# Minibinder design against a Rathayibacter ArsR family transcriptional regulator

Target sequence: MSEYVRPANLTEALDRAIDVLGNRVKVAALLALQEGGATGTELAARLGVSQVLVRYHLVALERLGILTVEPPRSEVDVRRRYFHVDRSALACLVDALNVVLSNTSTEMLPIGGASRTSGLGRADRPAR

Starting binder sequence: NKLKRLMKKFEKAQEKAFKEFREVVAQILQNGAENGMSLEEVIQPIIDAGTAAQEQVFEDFLEELEAQ

Here is the predicted structure of the unmutated complex.
């Protein structure tokens, strides 16, 4: 389990969201997994893509902290591993995208905080 | 060996394509925010841009790998 890949701030969450959205197999896998956990073989069949391609992206999603595996990775040889969506991790990515879309600032897009100050110089919330 | 070189070539190509893709995404998100677009409205353009930028790199890698 790669707990260190979980983003601590908005910029990291946005960066991970962009990584996911940049690949249609990752997106399709996540949508399929919304209905419940599945093996790589099952996902490959459902998505109509090779097992090599789907496994590459499932491992990438796991490294990003968006998927978990059951049973956990261990020295025990297992025949079937199920991939599951970590819903709070996915929600963080969706939230990061929605924050950007609701922010009309033209100076800060997907890099760093969206905070800006103007006017009196003693801004109400320079939050970043 | 040959496999290590092929993996490095693939990783560099993906990193380059991803950097270019991130710039396109910034433009899509900025346009979406300025026009009040919903997440659903921007997701498909982003996916399309990523597919155009990255999928060919992966397919080229698989073809080279099979030729080994």
């Amino acid at each position: 389990m790669s707990e260190y890949v979980r983003p601590a701030n908005l910029t990291e969450a946005l960066d991970r969201a962009i990584d996911v959205l940049g690949n249609r197999v990752k997106v399709a896998a996540l949508l399929a997994l919304q209905e419940g956990g599945a093996t790589g073989t099952e996902l490959a069949a459902r998505l109509g893509v090779s097992q090599v391609l789907v496994r590459y992206h499932l491992v990438a999603l796991e490294r990003l902290g968006i998927l978990t595996v059951e049973p956990p990775r261990s020295e025990v040889d297992v025949r079937r591993r199920y991939f599951h969506v970590d819903r709070s991790a996915l929600a963080c990515l969706v939230d990061a995208l929605n924050v950007v879309l609701s922010n009309t600032s033209t100076e800060m897009l997907p890099i760093g905080g969206a905070s800006r100050t103007s006017g009196l110089g003693r801004a109400d919330r320079p939050a970043r | 060996n040959k496999l290590k070189r092929l993996m490095k070539k693939f990783e560099k190509a993906q990193e380059k394509a991803f950097k270019e893709f991130r710039e396109v995404v910034a433009q899509i998100l900025q346009n979406g925010a300025e026009n009040g677009m919903s997440l659903e409205e921007v997701i498909q353009p982003i996916i399309d841009a990523g597919t155009a930028a990255q999928e060919q790199v992966f397919e080229d890698f698989l073809e080279e790998l099979e030729a080994q």

All structures and binding effects described here are computed predictions rather than measurements.

## The middle of the interface

Round 1 tries R22M in the binder's first helix, and it scores below the starting design. Binder R22 forms a salt bridge with target D15, which uncharged methionine cannot do, and the variant has no reliable docked position. The charge pair may help hold this starting design in place.

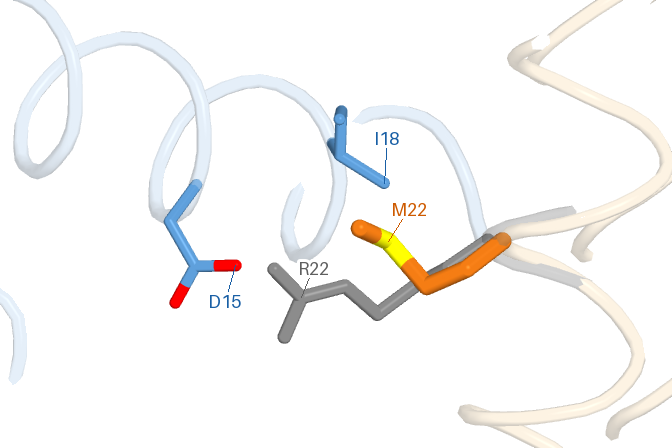
R22M near target D15 and I18, with the variant laid onto the earlier pose, the old side chain in gray, the new one in orange and target residues in blue. Here and below, any dashes link polar atoms that lie close in one sampled model; some don't hold up in repeat predictions, and the text doesn't count them.

In round 2, A26L/I43R is predicted to be deleterious. Binder A26 has no consistent target contact, while I43, in helix 2, rests against target L21. The variant cannot be placed with confidence. A charged arginine is a plausible mismatch for a leucine surface, but the added bulk at position 26 could also contribute.

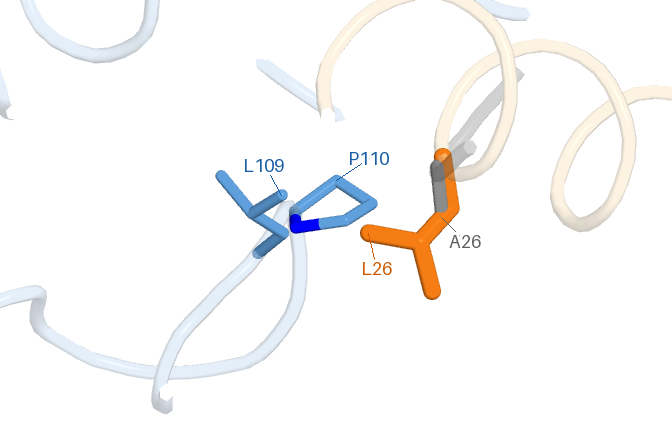
A26L laid onto the earlier pose, with target L109 and P110.

Computed binding goes down with V42W/G50T in round 3. Binder V42 packs against target L101, and G50 just grazes target G22. Both substitutions add volume where the chains already meet, so crowding at either site could explain why no dependable binding mode emerges.

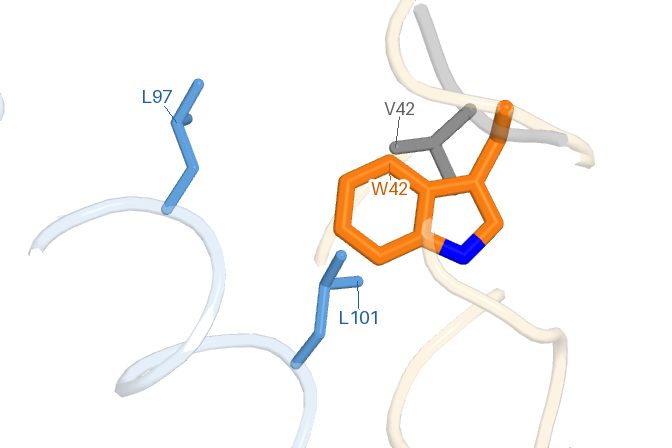
V42W laid onto the earlier pose, with target L97 and L101.

Round 4, F10V/G50F, also scores below the starting design, and its placement is uncertain. Valine removes the ring that binder F10 lays against target Y56, while phenylalanine adds a ring opposite target G22. Both variants that enlarge binder G50 fare poorly, suggesting little room there, although each carries a second substitution.

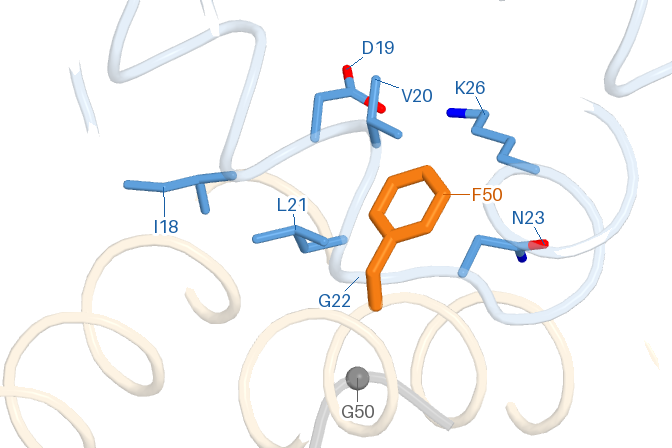
G50F laid onto the earlier pose, with the target stretch from I18 to N23 and K26.

Q14D, in round 5, is predicted to be neutral. Aspartate keeps the hydrogen bond that binder Q14 makes to target Y56, as a side chain able to accept one from the tyrosine hydroxyl might. The pose shifts: binder T51 gains hydrogen bonds to the backbone of target G22 and R24, and binder R22 packs against target D15, but binder F18 loses target I18. These changes seem to balance, and the starting design remains the current lead.

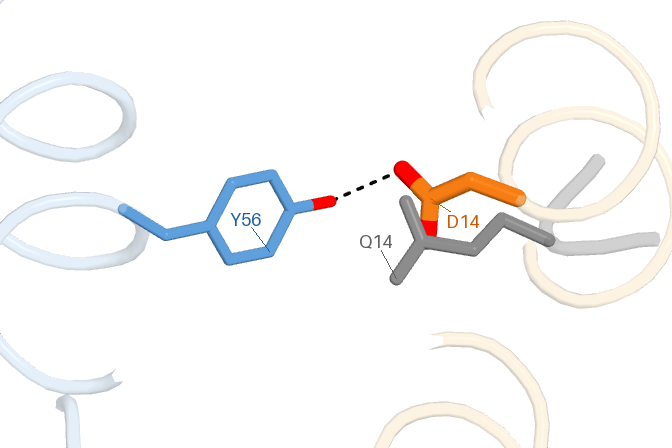
Q14D beside target Y56.

## Along helix 1 toward target L101

In round 6, F18Y/A33K is predicted to be beneficial. Binder F18 packs against target I18 and D19, whereas the tyrosine only brushes D19. At the end of helix 1, alanine 33 reaches only target L101, but lysine spans V100, L101 and N103. Its long hydrocarbon stem can cover nonpolar residues while leaving the charge exposed.

The pose also moves, bringing binder R22 onto target I18 and binder I47 onto target L21, and taking binder L29 off target L97. The lysine's wider reach is an appealing explanation, but neither substitution is tested alone. Both are carried into the current lead.

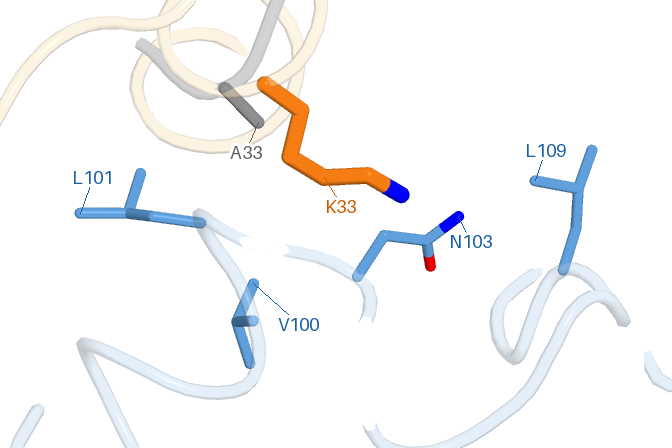
A33K with target V100, L101, N103 and L109.

Round 7 introduces V25I/G32W, and computed binding goes down sharply. In the current lead, binder V25 sits against target I18 and G32 makes glancing contact with target L101. The variant has no trustworthy pose. Tryptophan in place of glycine is the more obvious risk for a clash, though even isoleucine's extra carbon might overfill a snug site.

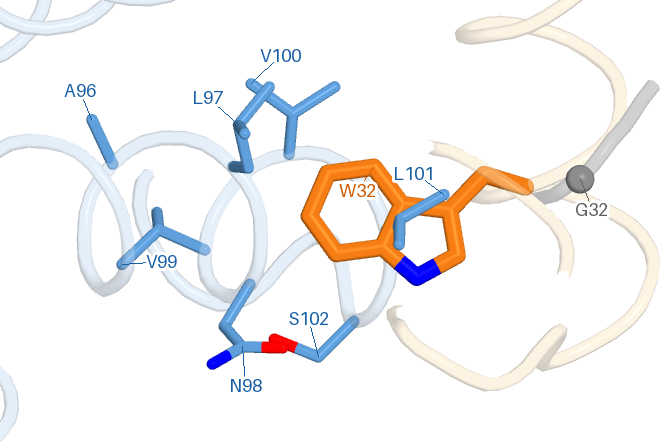
G32W laid onto the earlier pose, with the target stretch from A96 to S102.

## Helix 2 and its neighbors

Q54L, in round 8, is predicted to be damaging. Binder Q54 only lightly touches target G22 and N23, yet with leucine the complex is no longer confidently modelled. So little contact does not explain the result. One possibility is that the glutamine amide suits the polar backbone here in a way that a hydrocarbon cannot.

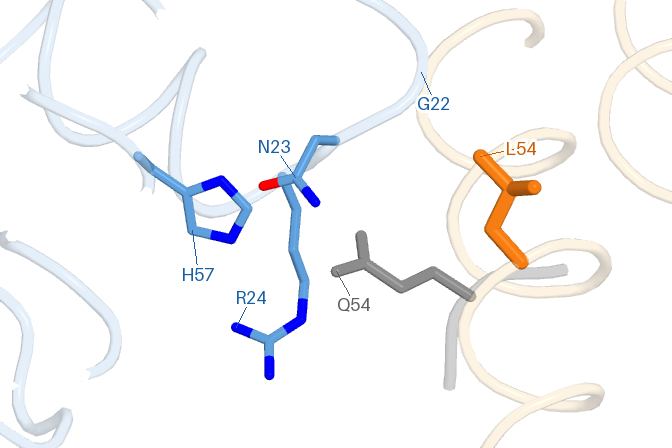
Q54L with target G22, N23, R24 and H57.

In round 9, I47N/E55P scores below the current lead and yields no settled pose. Binder I47 packs against target L21 and V27, and E55 forms a salt bridge with target R24. Asparagine makes the first site polar, while proline removes the charge from the second and tends to disrupt a helix. Any of these effects could be responsible.

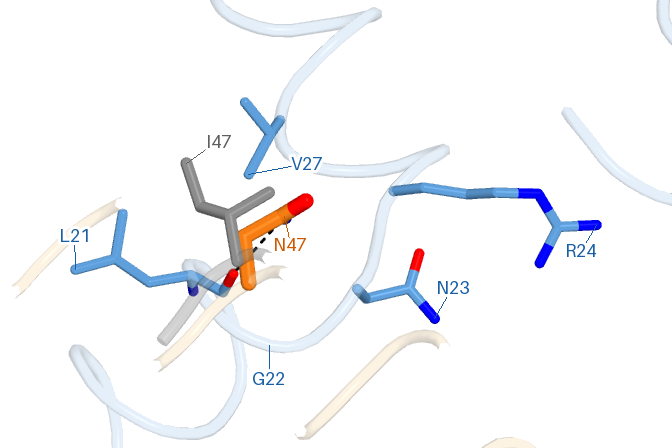
I47N with target L21 through R24 and V27.

L29I/V42W, in round 10, is predicted to be strongly deleterious. Binder L29 and V42 lie against target V100 and L101 respectively, and the variant's position is unresolved. This is another poor result for a design containing V42W, which suggests that tryptophan is too large there. The different branching of isoleucine at position 29 may matter as well.

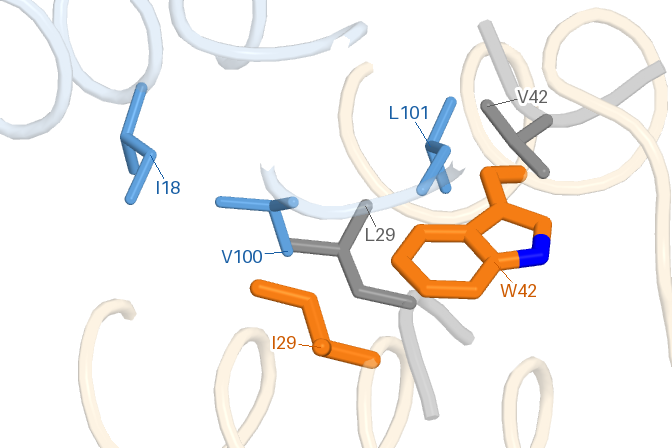
L29I/V42W with target I18, V100 and L101.

Round 11 tests Q54K, and computed binding goes down. The light contact of binder Q54 with target G22 and N23 again gives way to an uncertain pose. Lysine might be repelled by nearby target R24, but charge cannot explain the leucine result. What both replacements lack is the amide, which can both donate and accept hydrogen bonds.

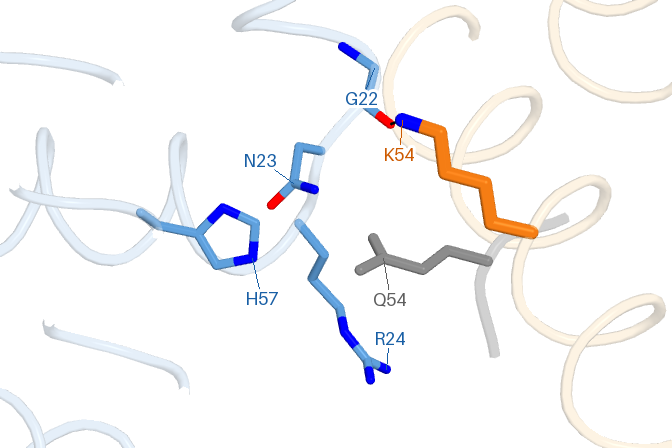
Q54K with target G22, N23, R24 and H57.

With L62E in round 12, computed binding goes up substantially. Binder L62, late in helix 2, has no stable contact with the target. Glutamate hydrogen-bonds to both the side chain and the backbone of target S50, and packs against S50 and L53. Target S50 lies in a loop just ahead of a helix, where exposed backbone NH groups and a serine hydroxyl can make good partners for a carboxylate.

The pose adjusts so that binder M7 meets target Y56 and binder F10 gains target L53 and H57, while binder R22 loses target I18. The new polar anchor probably draws this end of the binder into closer contact. L62E joins the current lead.

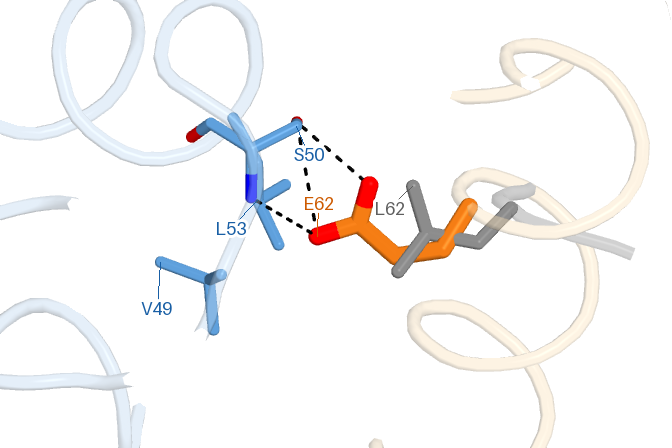
L62E with target V49, S50 and L53, the old binder laid onto the new pose.

Round 13, T51S/Q54M, scores below the current lead. Binder T51 packs against target R24, whereas serine, one methyl group smaller, only skims G22 and R24. Methionine at binder position 54 grazes target G22 much as glutamine does. Binder F58 gains target N23, but binder F10 loses its packing on target H57 and Q14 its hydrogen bond to it. The result fits a preference for glutamine at 54, though the serine could equally be the cause.

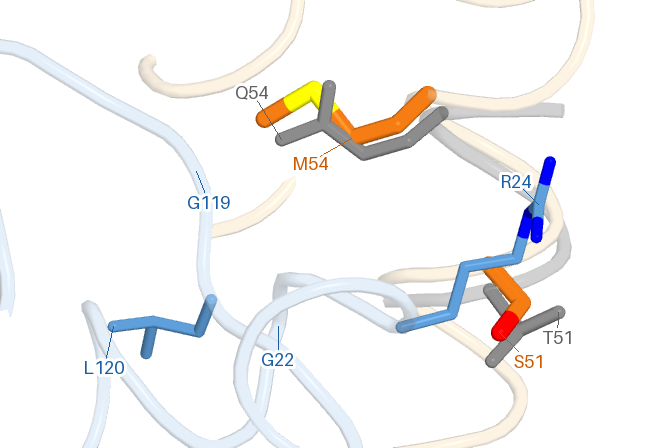
T51S/Q54M with target G22, R24, G119 and L120.

## Around target Y56, D15 and L53

E11L, in round 14, is predicted to be deleterious. Binder E11 both packs against target Y56 and hydrogen-bonds to it, and leucine keeps only the packing. The lost bond is the likely cost, since a tyrosine offers a hydroxyl as well as a ring.

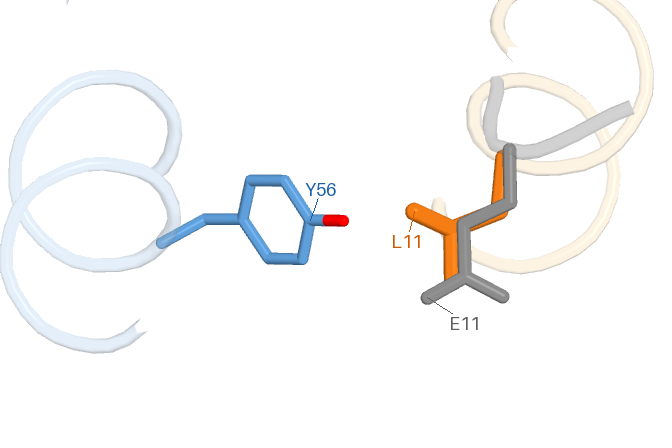
E11L beside target Y56.

In round 15, L3E/R22M is predicted to be tolerated, scoring about level with the current lead. Binder position 3 hardly reaches target V52 with either side chain. Methionine 22 gives up the salt bridge to target D15 and the packing against target I111 and G112, settling against target I18 instead. Binder E11 also loses its hydrogen bond to target Y56, so that bond is not always essential.

R22M alone is damaging in the round 1 prediction. The contacts gained since then may make the salt bridge dispensable, or L3E may compensate. Neither substitution is kept.

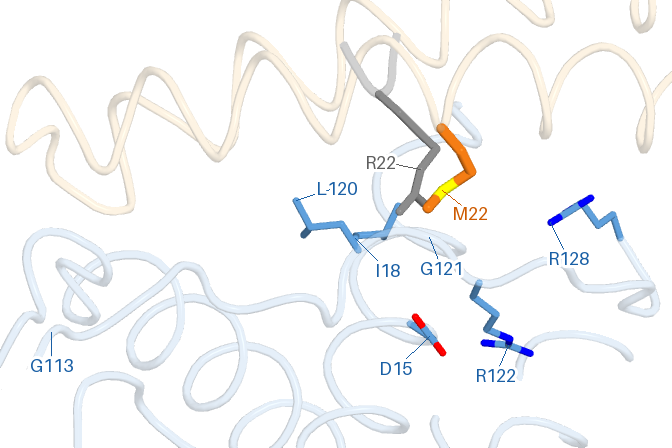
R22M with target D15, I18 and residues of the target's C-terminal tail.

F58L, in round 16, leaves computed binding essentially unchanged. Binder F58 lies across target R24, V25, L53 and H57, and leucine retains all but H57. The site appears to need a sizable nonpolar side chain more than an aromatic ring. The current lead keeps phenylalanine.

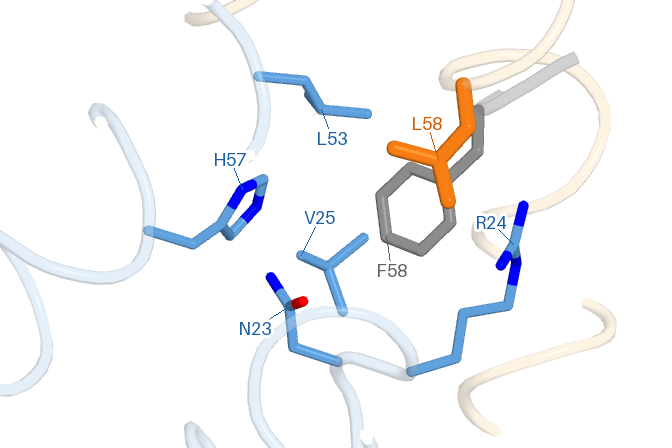
F58L with target N23, R24, V25, L53 and H57.

## The patches around target L97 and L21

Round 17 tries L39M, which is predicted to be neutral. Binder L39, at the start of helix 2, packs against target V94, L97, N98 and L101. Methionine keeps the first three and lets go of L101. This largely nonpolar surface seems to accept more than one shape, and the substitution is not carried forward.

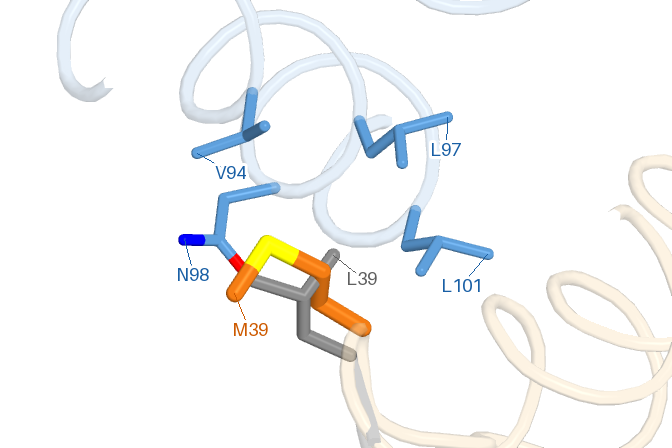
L39M with target V94, L97, N98 and L101.

L39V/I47M, in round 18, scores above the current lead. At binder position 39, the shorter valine loses target V94 but keeps L97, N98 and L101. At position 47, methionine covers target L21 and V27 just as isoleucine does. Binder R22 regains target I18, and binder T51 comes away from target R24. These contacts do not clearly explain the gain; a smaller residue at one site and a more flexible one at the other may seat the helix better. Both are kept, with no way to divide the credit.

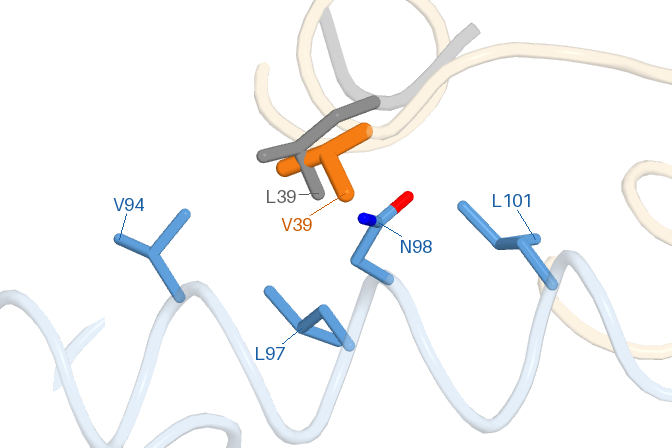
L39V with target V94, L97, N98 and L101.

In round 19, L29A is predicted to be damaging. Binder L29 lightly touches target L14, I18, L97 and L101, and alanine keeps no consistent contact. Binder R22 also loses target I18, and binder K33 loses a hydrogen bond to the backbone of target S105. Leucine probably fills a nonpolar space and steadies its neighbors, despite its modest direct contacts. It stays in place.

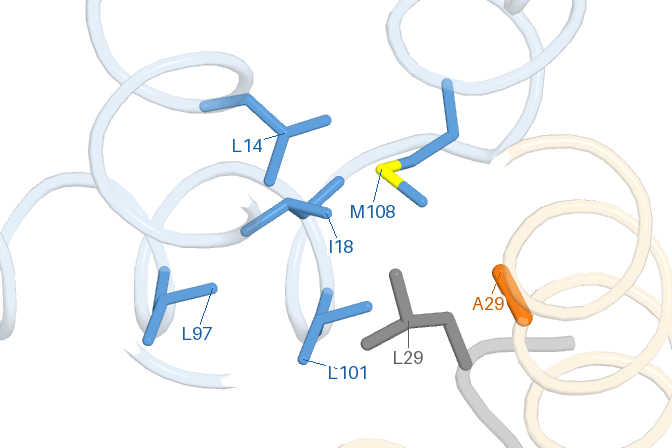
L29A with target L14, I18, L97, L101 and M108.

## The whole interface

The best design is the lead from round 18, carrying F18Y/A33K/L39V/I47M/L62E. It scores far above the starting design, and its interface is predicted with confidence.

Final binder sequence: NKLKRLMKKFEKAQEKAYKEFREVVAQILQNGKENGMSVEEVIQPIMDAGTAAQEQVFEDFEEELEAQ

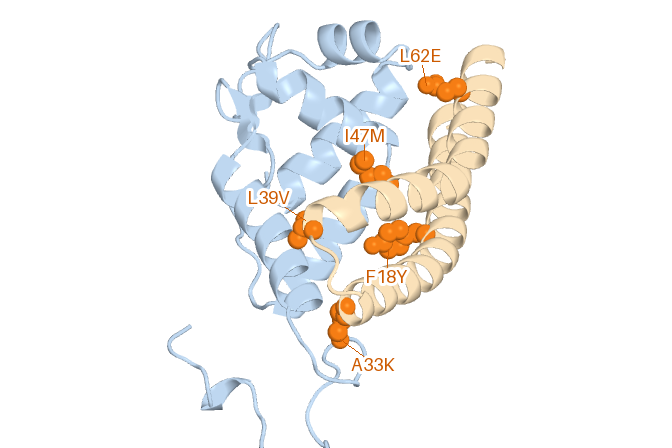
The whole final complex, with the target in pale blue, the binder in pale orange and the side chains that differ from the start as orange spheres.

The predictions favor a nonpolar center made of moderately sized side chains. Binder F21 and V25 cover target I18, binder I43, I46 and M47 cover target L21, and binder V39 and V42 meet target L101, with L29 filling in nearby. Position 39 accepts leucine, methionine or, alongside I47M, valine. The long lysine at binder position 33, introduced with F18Y, extends this surface to target V100, N103 and S105.

At the other end, the clearest predicted gain comes from a glutamate at binder position 62, hydrogen-bonded to target S50. Around it, binder M7, F10, F58, F61 and L65 pack over target V52, L53, Y56 and H57, with leucine also tolerated at 58. Glutamate is preferred to leucine at binder position 11, beside target Y56. Glutamine is favored at 54, where in the final model it hydrogen-bonds to the backbone of target G22. Binder E55 and R22 pair with target R24 and D15, although the latter salt bridge appears replaceable in a later design.

The predictions argue against replacing binder Q54 or trimming L29 to alanine. On the weaker evidence of paired substitutions, they also disfavor enlarging binder G32 or G50, placing tryptophan at 42, putting charged or polar residues at 43 and 47 opposite target L21, and introducing proline at 55.